Fitting a nanobody to the ribonuclease VapC

This site on ribonuclease VapC from Cytophagales poses a mixed chemical problem. Tyrosines and aliphatic side chains lie beside a positively charged arginine and stretches of exposed backbone. A binder must cover the nonpolar surface while supplying partners for the polar groups it shields from water.

The target sequence is: MNQYLLDTNICIHYLKGDFDLKKKVRQIGRINCYISEITIAELLFGVENSAPARYQENLKRARKFELAFSAQTLPTVTGFSIYAREKARLRRLGRVIGEFDLLIGSTALRYGLTLVTRNTKDFENLAGIQLENWIDH

The starting nanobody is: QVQLAESGGGLVQPGGSLRLSCSASGGFDSFAIIGWYRQAPGKQRELVASIVRILVEKTNYADSVKGRFTISRDNVEKRVYLEMNNLKPEDTAVYYCNARGNGNNYWGQGTQVTVSS

This is the structural model for those sequences.
Amino acid sequence: MNQYLLDTNICIHYLKGDFDLKKKVRQIGRINCYISEITIAELLFGVENSAPARYQENLKRARKFELAFSAQTLPTVTGFSIYAREKARLRRLGRVIGEFDLLIGSTALRYGLTLVTRNTKDFENLAGIQLENWIDH
Amino acid sequence: QVQLAESGGGLVQPGGSLRLSCSASGGFDSFAIIGWYRQAPGKQRELVASIVRILVEKTNYADSVKGRFTISRDNVEKRVYLEMNNLKPEDTAVYYCNARGNGNNYWGQGTQVTVSS
């Protein structure tokens, strides 16, 4: 019943065919699975950071993923108000969260999506976040 | 507390049309995704159509209803509609309105749609 935002690490495992994630996404329906623009940026960084011998294959795979999820890719700008509020709140509490993780989590909050991540501890301090781990139970 | 209320369900022959309506107390402006779901007996509730509110509103449809169903929103009347055309027996289900975002996730009570000869 739920709708999801997939974090970058989940998307990487999905692309590799790991942990039955392609089957899971098929069962849930791609229409219920969103990604952030940040994930596309991180995938393309991984392509640029890959060994030269694998660059073209990795680029093709990243571009195919980008195309396949284009209708489900959410802009980061829509989460900026939540990002700013949460960043200020967490700073006052002495809590640290990575900037890309904060932007991704804020997008999940803006759209009422459950964030799918292997690293639930990275996000647990975001107020009102709903989290699922599709890899480690 | 926002209350969602669906209407417009009923019995229709195959090939027929219905228009579902959903109202929200206070309107839909505070939500980021507004959708229609359906649940047939013995099946899980599934997304049928949604409006995703970004710079412009973007609509999404399940493959099984593309070209037959249309979701739309009327800000003046504070309603969201599902226009259902060329209805088939497999469209028989309870249809639910859903509105989510900004810390909220609300569901209506559901309206029955039955497509039979």
């Amino acid at each position: 019943m739920n709708q999801y935002l997939l974090d970058t690490n989940i998307c990487i495992h999905y692309l590799k065919g790991d942990f039955d994630l392609k089957k899971k996404v098929r069962q849930i329906g791609r229409i219920n699975c969103y990604i952030s623009e940040i994930t596309i940026a991180e995938l393309l960084f991984g392509v640029e950071n890959s060994a030269p011998a694998r660059y073209q294959e990795n680029l093709k795979r990243a571009r195919k993923f980008e195309l396949a999820f284009s209708a489900q890719t959410l802009p980061t700008v829509t989460g900026f108000s939540i990002y700013a509020r949460e960043k200020a709140r967490l700073r006052r509490l002495g809590r640290v969260i990575g900037e890309f993780d904060l932007l991704i989590g804020s997008t999940a909050l803006r759209y009422g999506l459950t964030l799918v991540t292997r690293n639930t501890k990275d996000f647990e301090n975001l107020a009102g976040i709903q989290l699922e781990n599709w890899i480690d139970h | 507390q926002v209350q969602l209320a669906e209407s417009g369900g009923g019995l229709v022959q195959p090939g027929g049309s219905l228009r579902l309506s959903c109202s929200a107390s206070g309107g839909f402006d505070s939500f980021a995704i507004i959708g229609w779901y359906r649940q047939a007996p013995g099946k899980q509730r599934e997304l049928v159509a949604s409006i995703v509110r970004i710079l412009v509103e973007k609509t999404n449809y399940a493959d099984s209803v593309k070209g037959r169903f249309t979701i739309s929103r009327d800000n003046v009347e504070k309603r969201v509609y599902l226009e259902m055309n060329n209805l088939k027996p497999e469209d028989t289900a309870v249809y639910y309105c859903n509105a989510r975002g900004n810390g909220n996730n609300y569901w209506g009570q559901g309206t029955q749609v039955t497509v039979s000869s």

Numbering runs sequentially along each chain and follows no antibody scheme. All structures and outcomes here come from computation, and none has been measured in an experiment.

In the starting model, binder Ile33 in CDR1 and Val52 in CDR2 rest against target Tyr34 and Tyr111. In CDR3, Arg100 and Asn102 hydrogen-bond to the target backbone at Leu109, Arg110 and Gly112, while framework residues meet the target's N-terminus and Ile31. Each candidate is made from the template, the best design so far, which is initially this nanobody.

Phe31Ala + Lys58Val is predicted to diminish binding. In the template, Phe31 of CDR1 only grazes target Arg110, while Lys58 of CDR2 lies against target Ala71 and hydrogen-bonds to its backbone. Valine cannot make that side-chain bond, but the candidate has no reliable modelled arrangement, and either replacement could be responsible.

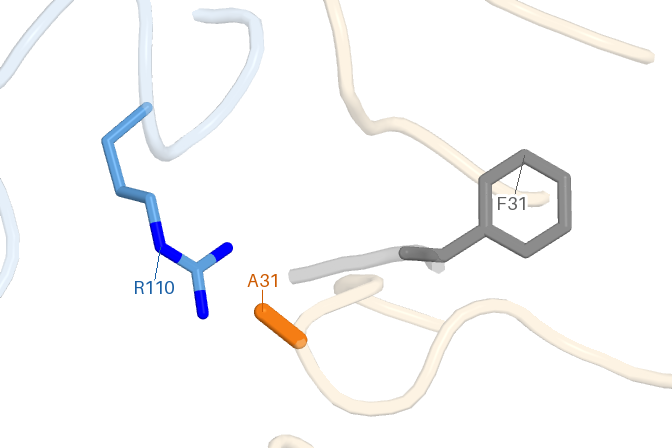
Phe31Ala near target Arg110, with the candidate laid onto the template's pose, the old side chain gray, the new one orange and target residues blue. The close-ups each come from a single predicted structure, whose polar contacts are dashed; a bond that most other predictions lack is treated as absent in the text.

Gly101Trp + Gly103Thr is expected to reduce affinity sharply. Both CDR3 glycines make only glancing contact, Gly101 along target Leu109 to Gly112 and Gly103 at target Leu109. The candidate cannot be placed with confidence. Added bulk may crowd the loop or alter its shape, although the two replacements cannot be judged separately here.

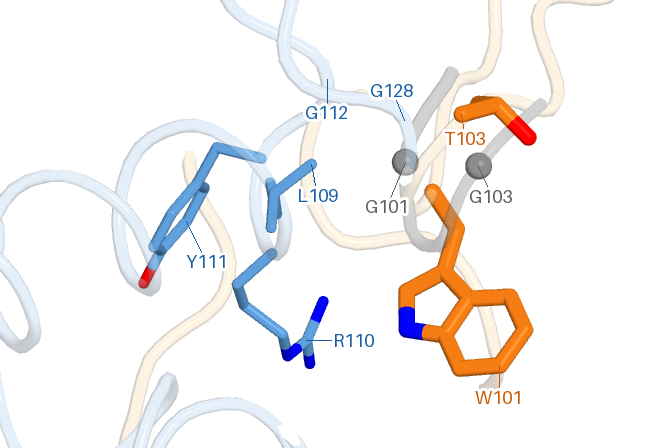
Gly101Trp + Gly103Thr beside target Leu109 to Gly112 and Gly128.

Gly103Ala is predicted to bind much more tightly and becomes the template. Where glycine only brushes target Leu109, alanine makes a backbone-to-backbone hydrogen bond with it and packs against target Gly128. The binder's Ser30 backbone and Asn102 also gain hydrogen bonds to target Arg110. A methyl group restricts backbone freedom while adding little bulk, so it plausibly settles CDR3 into a shape that pairs with the target.

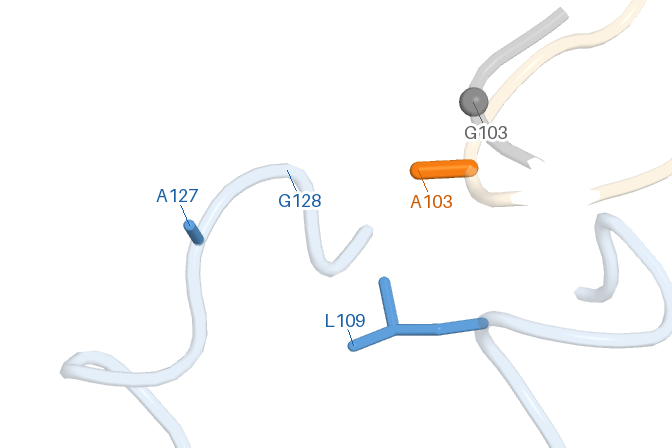
Gly103Ala with target Leu109, Ala127 and Gly128.

Ala103Gly + Asn104Lys is predicted to bind more weakly. Restoring glycine gives up the bond to target Leu109 and the packing on Gly128, and both added bonds to target Arg110 disappear. Next along CDR3, Asn104 skims target Gly112, whereas lysine finds no stable partner. The reversal at position 103 is the likely cause, though lysine's share is unknown.

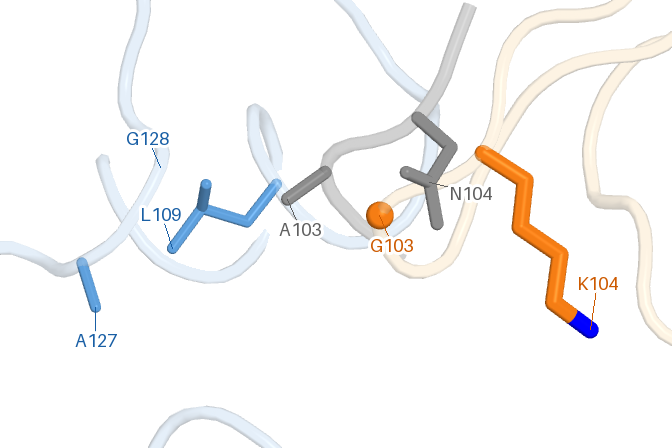
Ala103Gly + Asn104Lys near target Leu109, Ala127 and Gly128.

Phe31Thr + Ala103Ile is expected to reduce affinity. Thr31 engages the target more than phenylalanine does, touching Thr78 and hydrogen-bonding to Arg110 and Tyr111, and binder Asp29 gains a salt bridge to target Arg110. However, Ile103 exchanges target Leu109 and Gly128 for Ile82 and Arg110, and binder Ala32 loses its packing on target Arg110 and Tyr111. The new contacts apparently fail to repay the disturbance of the old ones.

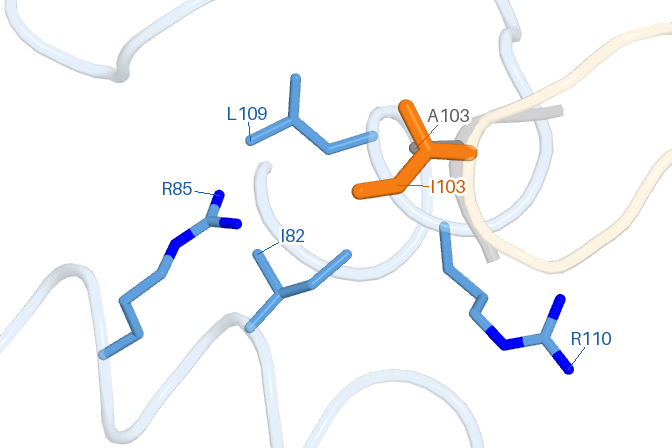
Ala103Ile among target Ile82, Arg85, Leu109 and Arg110, with the template laid onto the candidate's pose.

Asn102Asp + Asn104Val leaves predicted affinity about the same, so neither replacement is kept. Asp102 preserves the backbone bonds to target Leu109 and Arg110 and turns a hydrogen bond with that arginine into a salt bridge. Val104, like asparagine, hardly reaches target Gly112. Pairing charges means partly stripping them of water, which may offset the attraction.

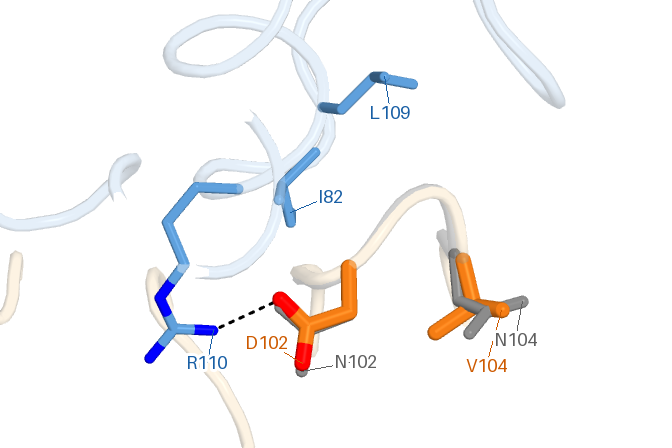
Asn102Asp + Asn104Val with target Ile82, Leu109 and Arg110.

Asn102His is predicted to diminish binding greatly. Asparagine holds target Leu109 and Arg110 through its backbone and adds a further hydrogen bond to Arg110. With histidine, no trustworthy pose emerges. Its larger, rigid ring may fit poorly where the two backbones run so close together.

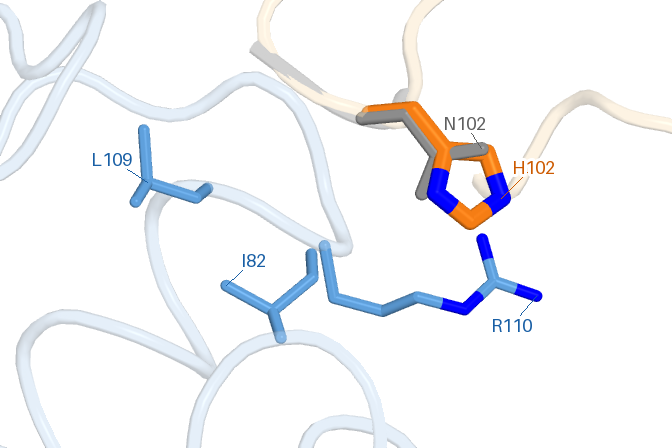
Asn102His beside target Ile82, Leu109 and Arg110.

With Ala32Tyr + Val52Ile, predicted binding is essentially unchanged, and the template stays. Tyr32 in CDR1 still meets target Arg110 and Tyr111, and Ile52 still rests on target Tyr34 and Tyr111. Binder Ile33 gains contact with target Leu113, while binder Ser30 loses its bond to target Arg110. This patch seems to accommodate the larger pair without rewarding it.

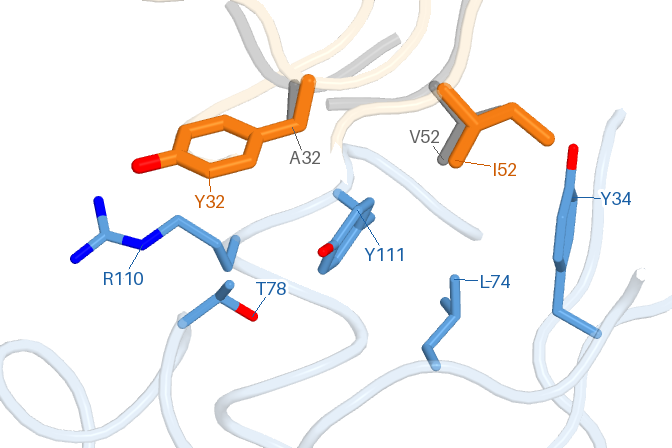
Ala32Tyr + Val52Ile among target Tyr34, Leu74, Thr78, Arg110 and Tyr111.

Ile54Tyr + Ala103Phe is predicted to bind more weakly. In CDR2, Tyr54 keeps isoleucine's contact with target Pro75, adds Leu74, and hydrogen-bonds to the target backbone at Ala71 and Thr73. Phe103 lies against target Ile82 and Leu109 but lacks alanine's backbone bond and its contact with target Gly128. That loss could outweigh the gains, though the tyrosine may also carry a cost.

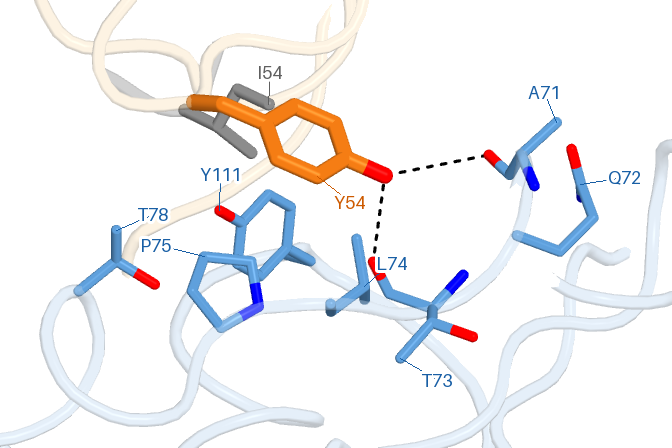
Ile54Tyr near target Ala71 to Pro75, Thr78 and Tyr111.

Gly101Pro is expected to reduce affinity severely. Glycine lies lightly along target Leu109 to Gly112, between two binder residues that bond to that segment, and the proline candidate has no dependable pose. Proline restricts backbone rotation and removes an amide hydrogen, so it may prevent the loop shape those neighbours need.

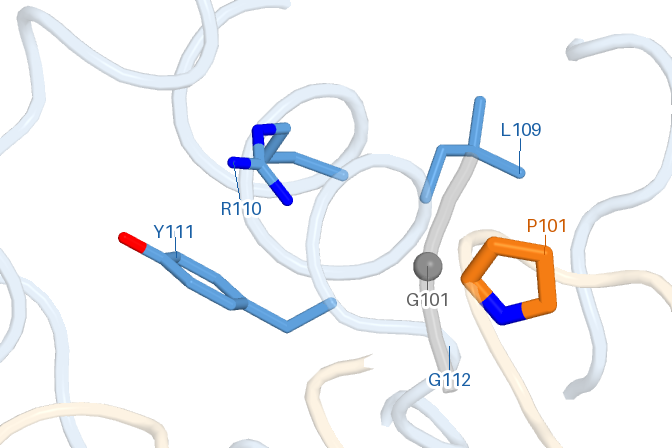
Gly101Pro alongside target Leu109, Arg110, Tyr111 and Gly112.

Arg53Met + Asn102Asp is predicted to boost binding, and both replacements enter the template. Arg53 in CDR2 makes a backbone hydrogen bond to target Tyr111 but puts a positive charge near target Arg110. Neutral methionine makes no lasting contact, while Asp102 forms a salt bridge with that arginine and keeps its backbone bonds. Binder Ile54 also shifts from target Pro75 to Thr78. Since Asn102Asp brings no gain alongside Asn104Val, relief of charge repulsion is a reasonable explanation, perhaps acting together with the salt bridge.

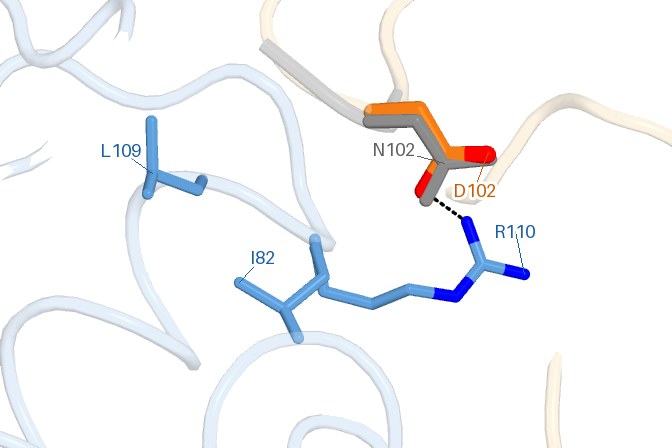
Asn102Asp with target Ile82, Leu109 and Arg110.

Ile54Trp is predicted to diminish binding. Isoleucine now sits against target Thr78, Arg110 and Tyr111, whereas tryptophan lies on target Thr73, Leu74 and Pro75. Binder Leu55 loses its own contact with that proline, and some framework packing goes too. The large ring seems to settle on a less useful patch, despite restored backbone hydrogen bonds from binder Ser30 and Met53.

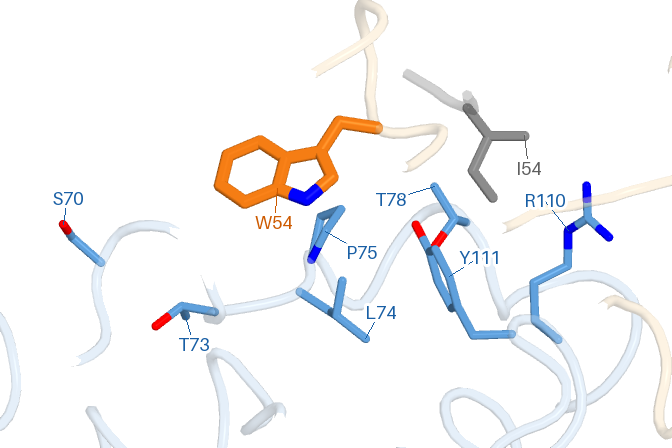
Ile54Trp among target Thr73, Leu74, Pro75, Thr78, Arg110 and Tyr111.

Ile54Pro + Asn104Lys is expected to enhance affinity greatly, and this candidate becomes the template. Pro54 retains target Thr78 and Tyr111 but no longer packs against Arg110. Lys104, like asparagine, only skims target Gly112. In the framework, Arg45 regains a backbone bond with target Met1 while Tyr37 and Leu47 lose some packing, and binder Arg100 loses its bond to target Asn2. These contacts do not explain so large a gain. Proline may hold CDR2 in a suitable shape, but a contribution from lysine cannot be excluded.

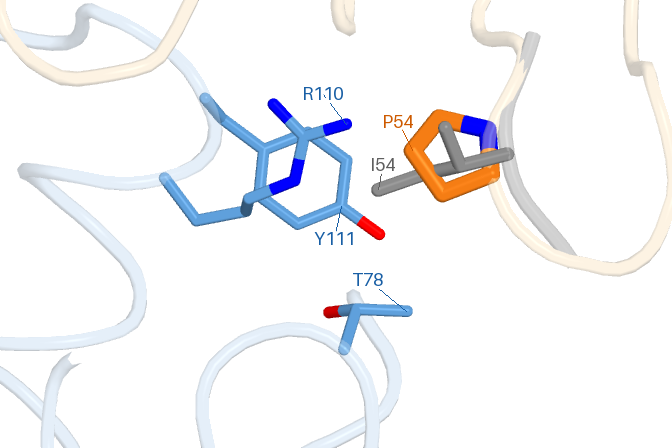
Ile54Pro beside target Thr78, Arg110 and Tyr111.

Lys58Asn + Gly101Tyr is predicted to bind more weakly. The shorter Asn58 gives up lysine's contact with target Ala71, and Tyr101, for all its size, still only grazes the target. Binder Pro54, Arg100 and Asp102 lose packing on target Tyr111, Gly112 and Arg110, respectively. The ring may push these neighbours away, though the loss at position 58 could also matter.

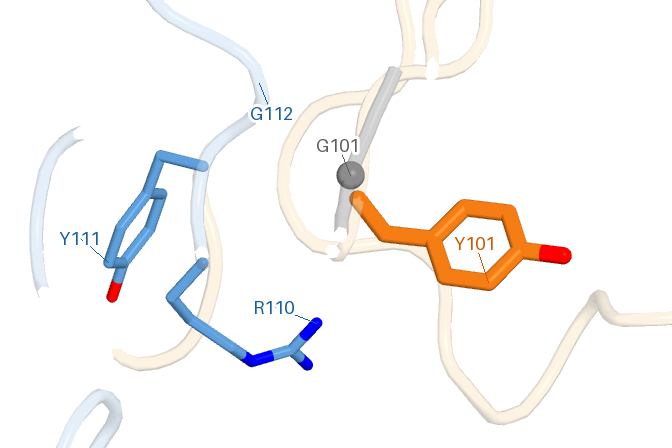
Gly101Tyr next to target Arg110, Tyr111 and Gly112.

Arg100Asn + Asp102Glu is predicted to bind far more weakly. Arginine packs against target Gln3 and Gly112 and hydrogen-bonds to the Gly112 backbone, whereas the shorter asparagine scarcely reaches either residue. Glu102 keeps the negative charge and the backbone bond to target Arg110, but it lies against target Ile82 and loses both the salt bridge and the bond to Leu109. Binder Ala103 also comes away from target Gly128. One extra methylene group seems to misplace the acid, although either replacement could account for much of the decline.

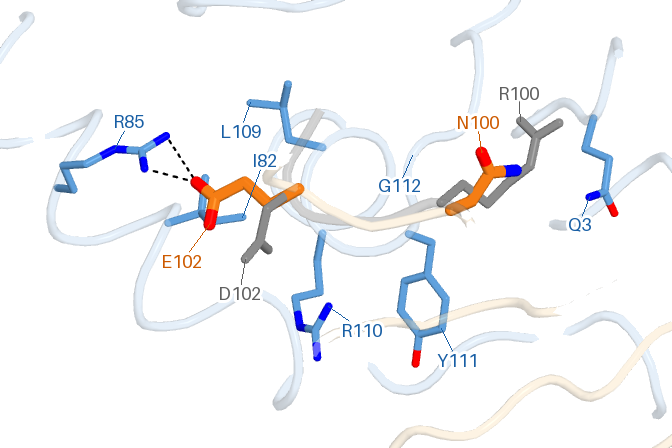
Arg100Asn + Asp102Glu among target Gln3, Ile82, Arg85 and Leu109 to Gly112.

Gly101Ala is expected to reduce affinity sharply. Alanine loses glycine's faint touch on target Tyr111, and binder Pro54, Arg100 and Asp102 give up the same packing as in the Tyr101 candidate. A lone methyl group is enough to do this, which suggests that the position needs either glycine's small size or its unusual backbone angles. A residue can thus matter greatly while making almost no contact itself.

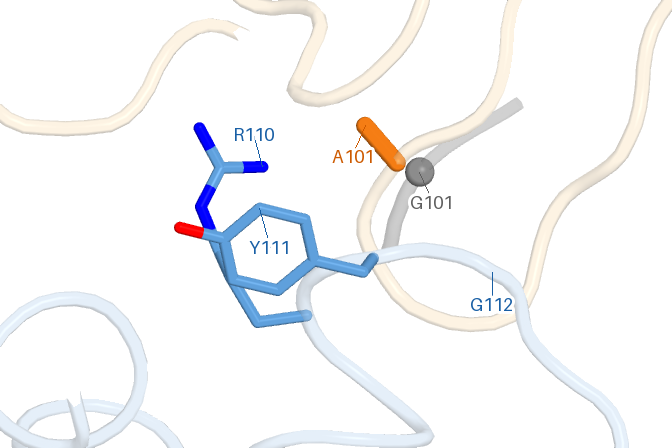
Gly101Ala beside target Arg110, Tyr111 and Gly112.

Arg100Thr is predicted to diminish binding greatly. Threonine still touches target Gly112, but it trades arginine's hydrogen bond there for one to the target's Tyr111 backbone and no longer packs against Gln3. A short polar side chain apparently cannot stand in for arginine's reach and charged, hydrogen-donating tip.

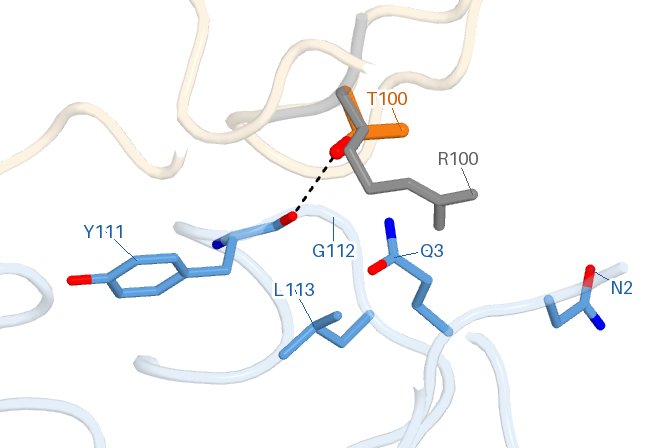
Arg100Thr with target Asn2, Gln3, Tyr111, Gly112 and Leu113.

Phe31Tyr + Pro54Val is expected to reduce affinity by a wide margin. Tyr31, like phenylalanine, only brushes target Arg110, and Val54 keeps proline's contacts with target Thr78 and Tyr111. Framework Tyr37 and Leu47 even regain packing on target Met1 and Asn32, so the contacts do not account for the loss. The result fits the idea that proline helps by constraining the backbone, but the added hydroxyl at position 31 cannot be ruled out.

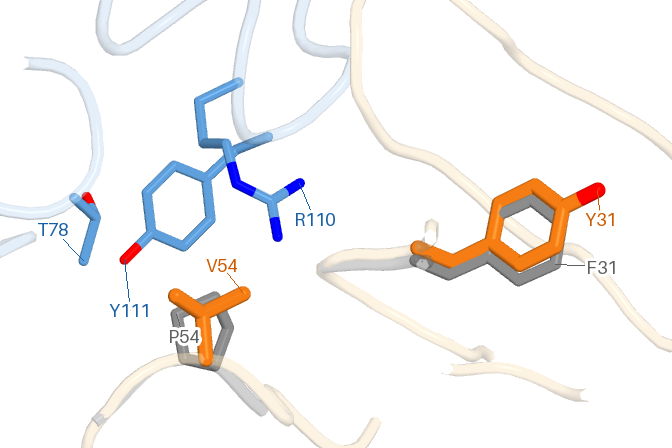
Phe31Tyr + Pro54Val near target Thr78, Arg110 and Tyr111.

The best design overall carries Arg53Met + Ile54Pro + Asn102Asp + Gly103Ala + Asn104Lys and is predicted to bind far more tightly than the starting nanobody, with a confidently modelled interface.

Its sequence is: QVQLAESGGGLVQPGGSLRLSCSASGGFDSFAIIGWYRQAPGKQRELVASIVMPLVEKTNYADSVKGRFTISRDNVEKRVYLEMNNLKPEDTAVYYCNARGDAKNYWGQGTQVTVSS

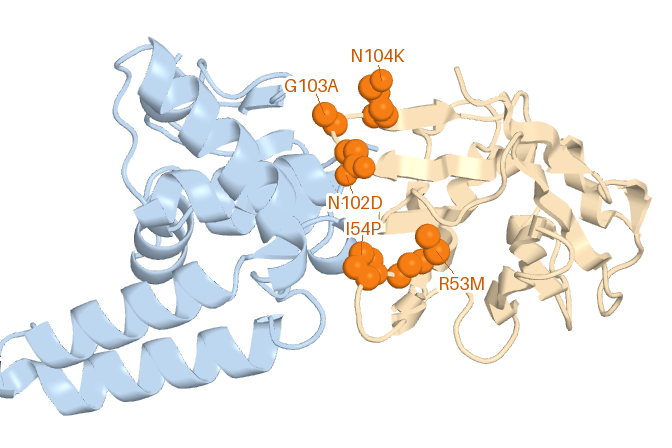
The whole final complex, with the target pale blue, the binder pale orange and the side chains that differ from the start shown as orange spheres.

The predictions favor a binder whose CDR3 fits closely along target Leu109 to Gly112. They call for a long arginine at position 100 to reach target Gln3 and Gly112, glycine at 101, a short aspartate at 102 to pair with target Arg110, and a small alanine at 103 against target Gly128. Asparagine appears workable at 102, and the value of lysine at 104 is never tested alone.

Around this loop, the favored design covers target Tyr34 and Tyr111 with nonpolar side chains at binder positions 32, 33 and 52, with some room for larger ones at 32 and 52. In CDR2, the predictions lean toward a neutral residue at 53 and proline at 54, though each arrives with a second replacement. Binder Leu55 and Lys58 rest on target Pro75, Val77 and Ala71, and the framework holds the target's N-terminus and Ile31. The predictions argue against any side chain at 101, shorter residues at 100, larger ones at 102 or 103, aromatic rings at 54 and, more tentatively, positive charge near target Arg110.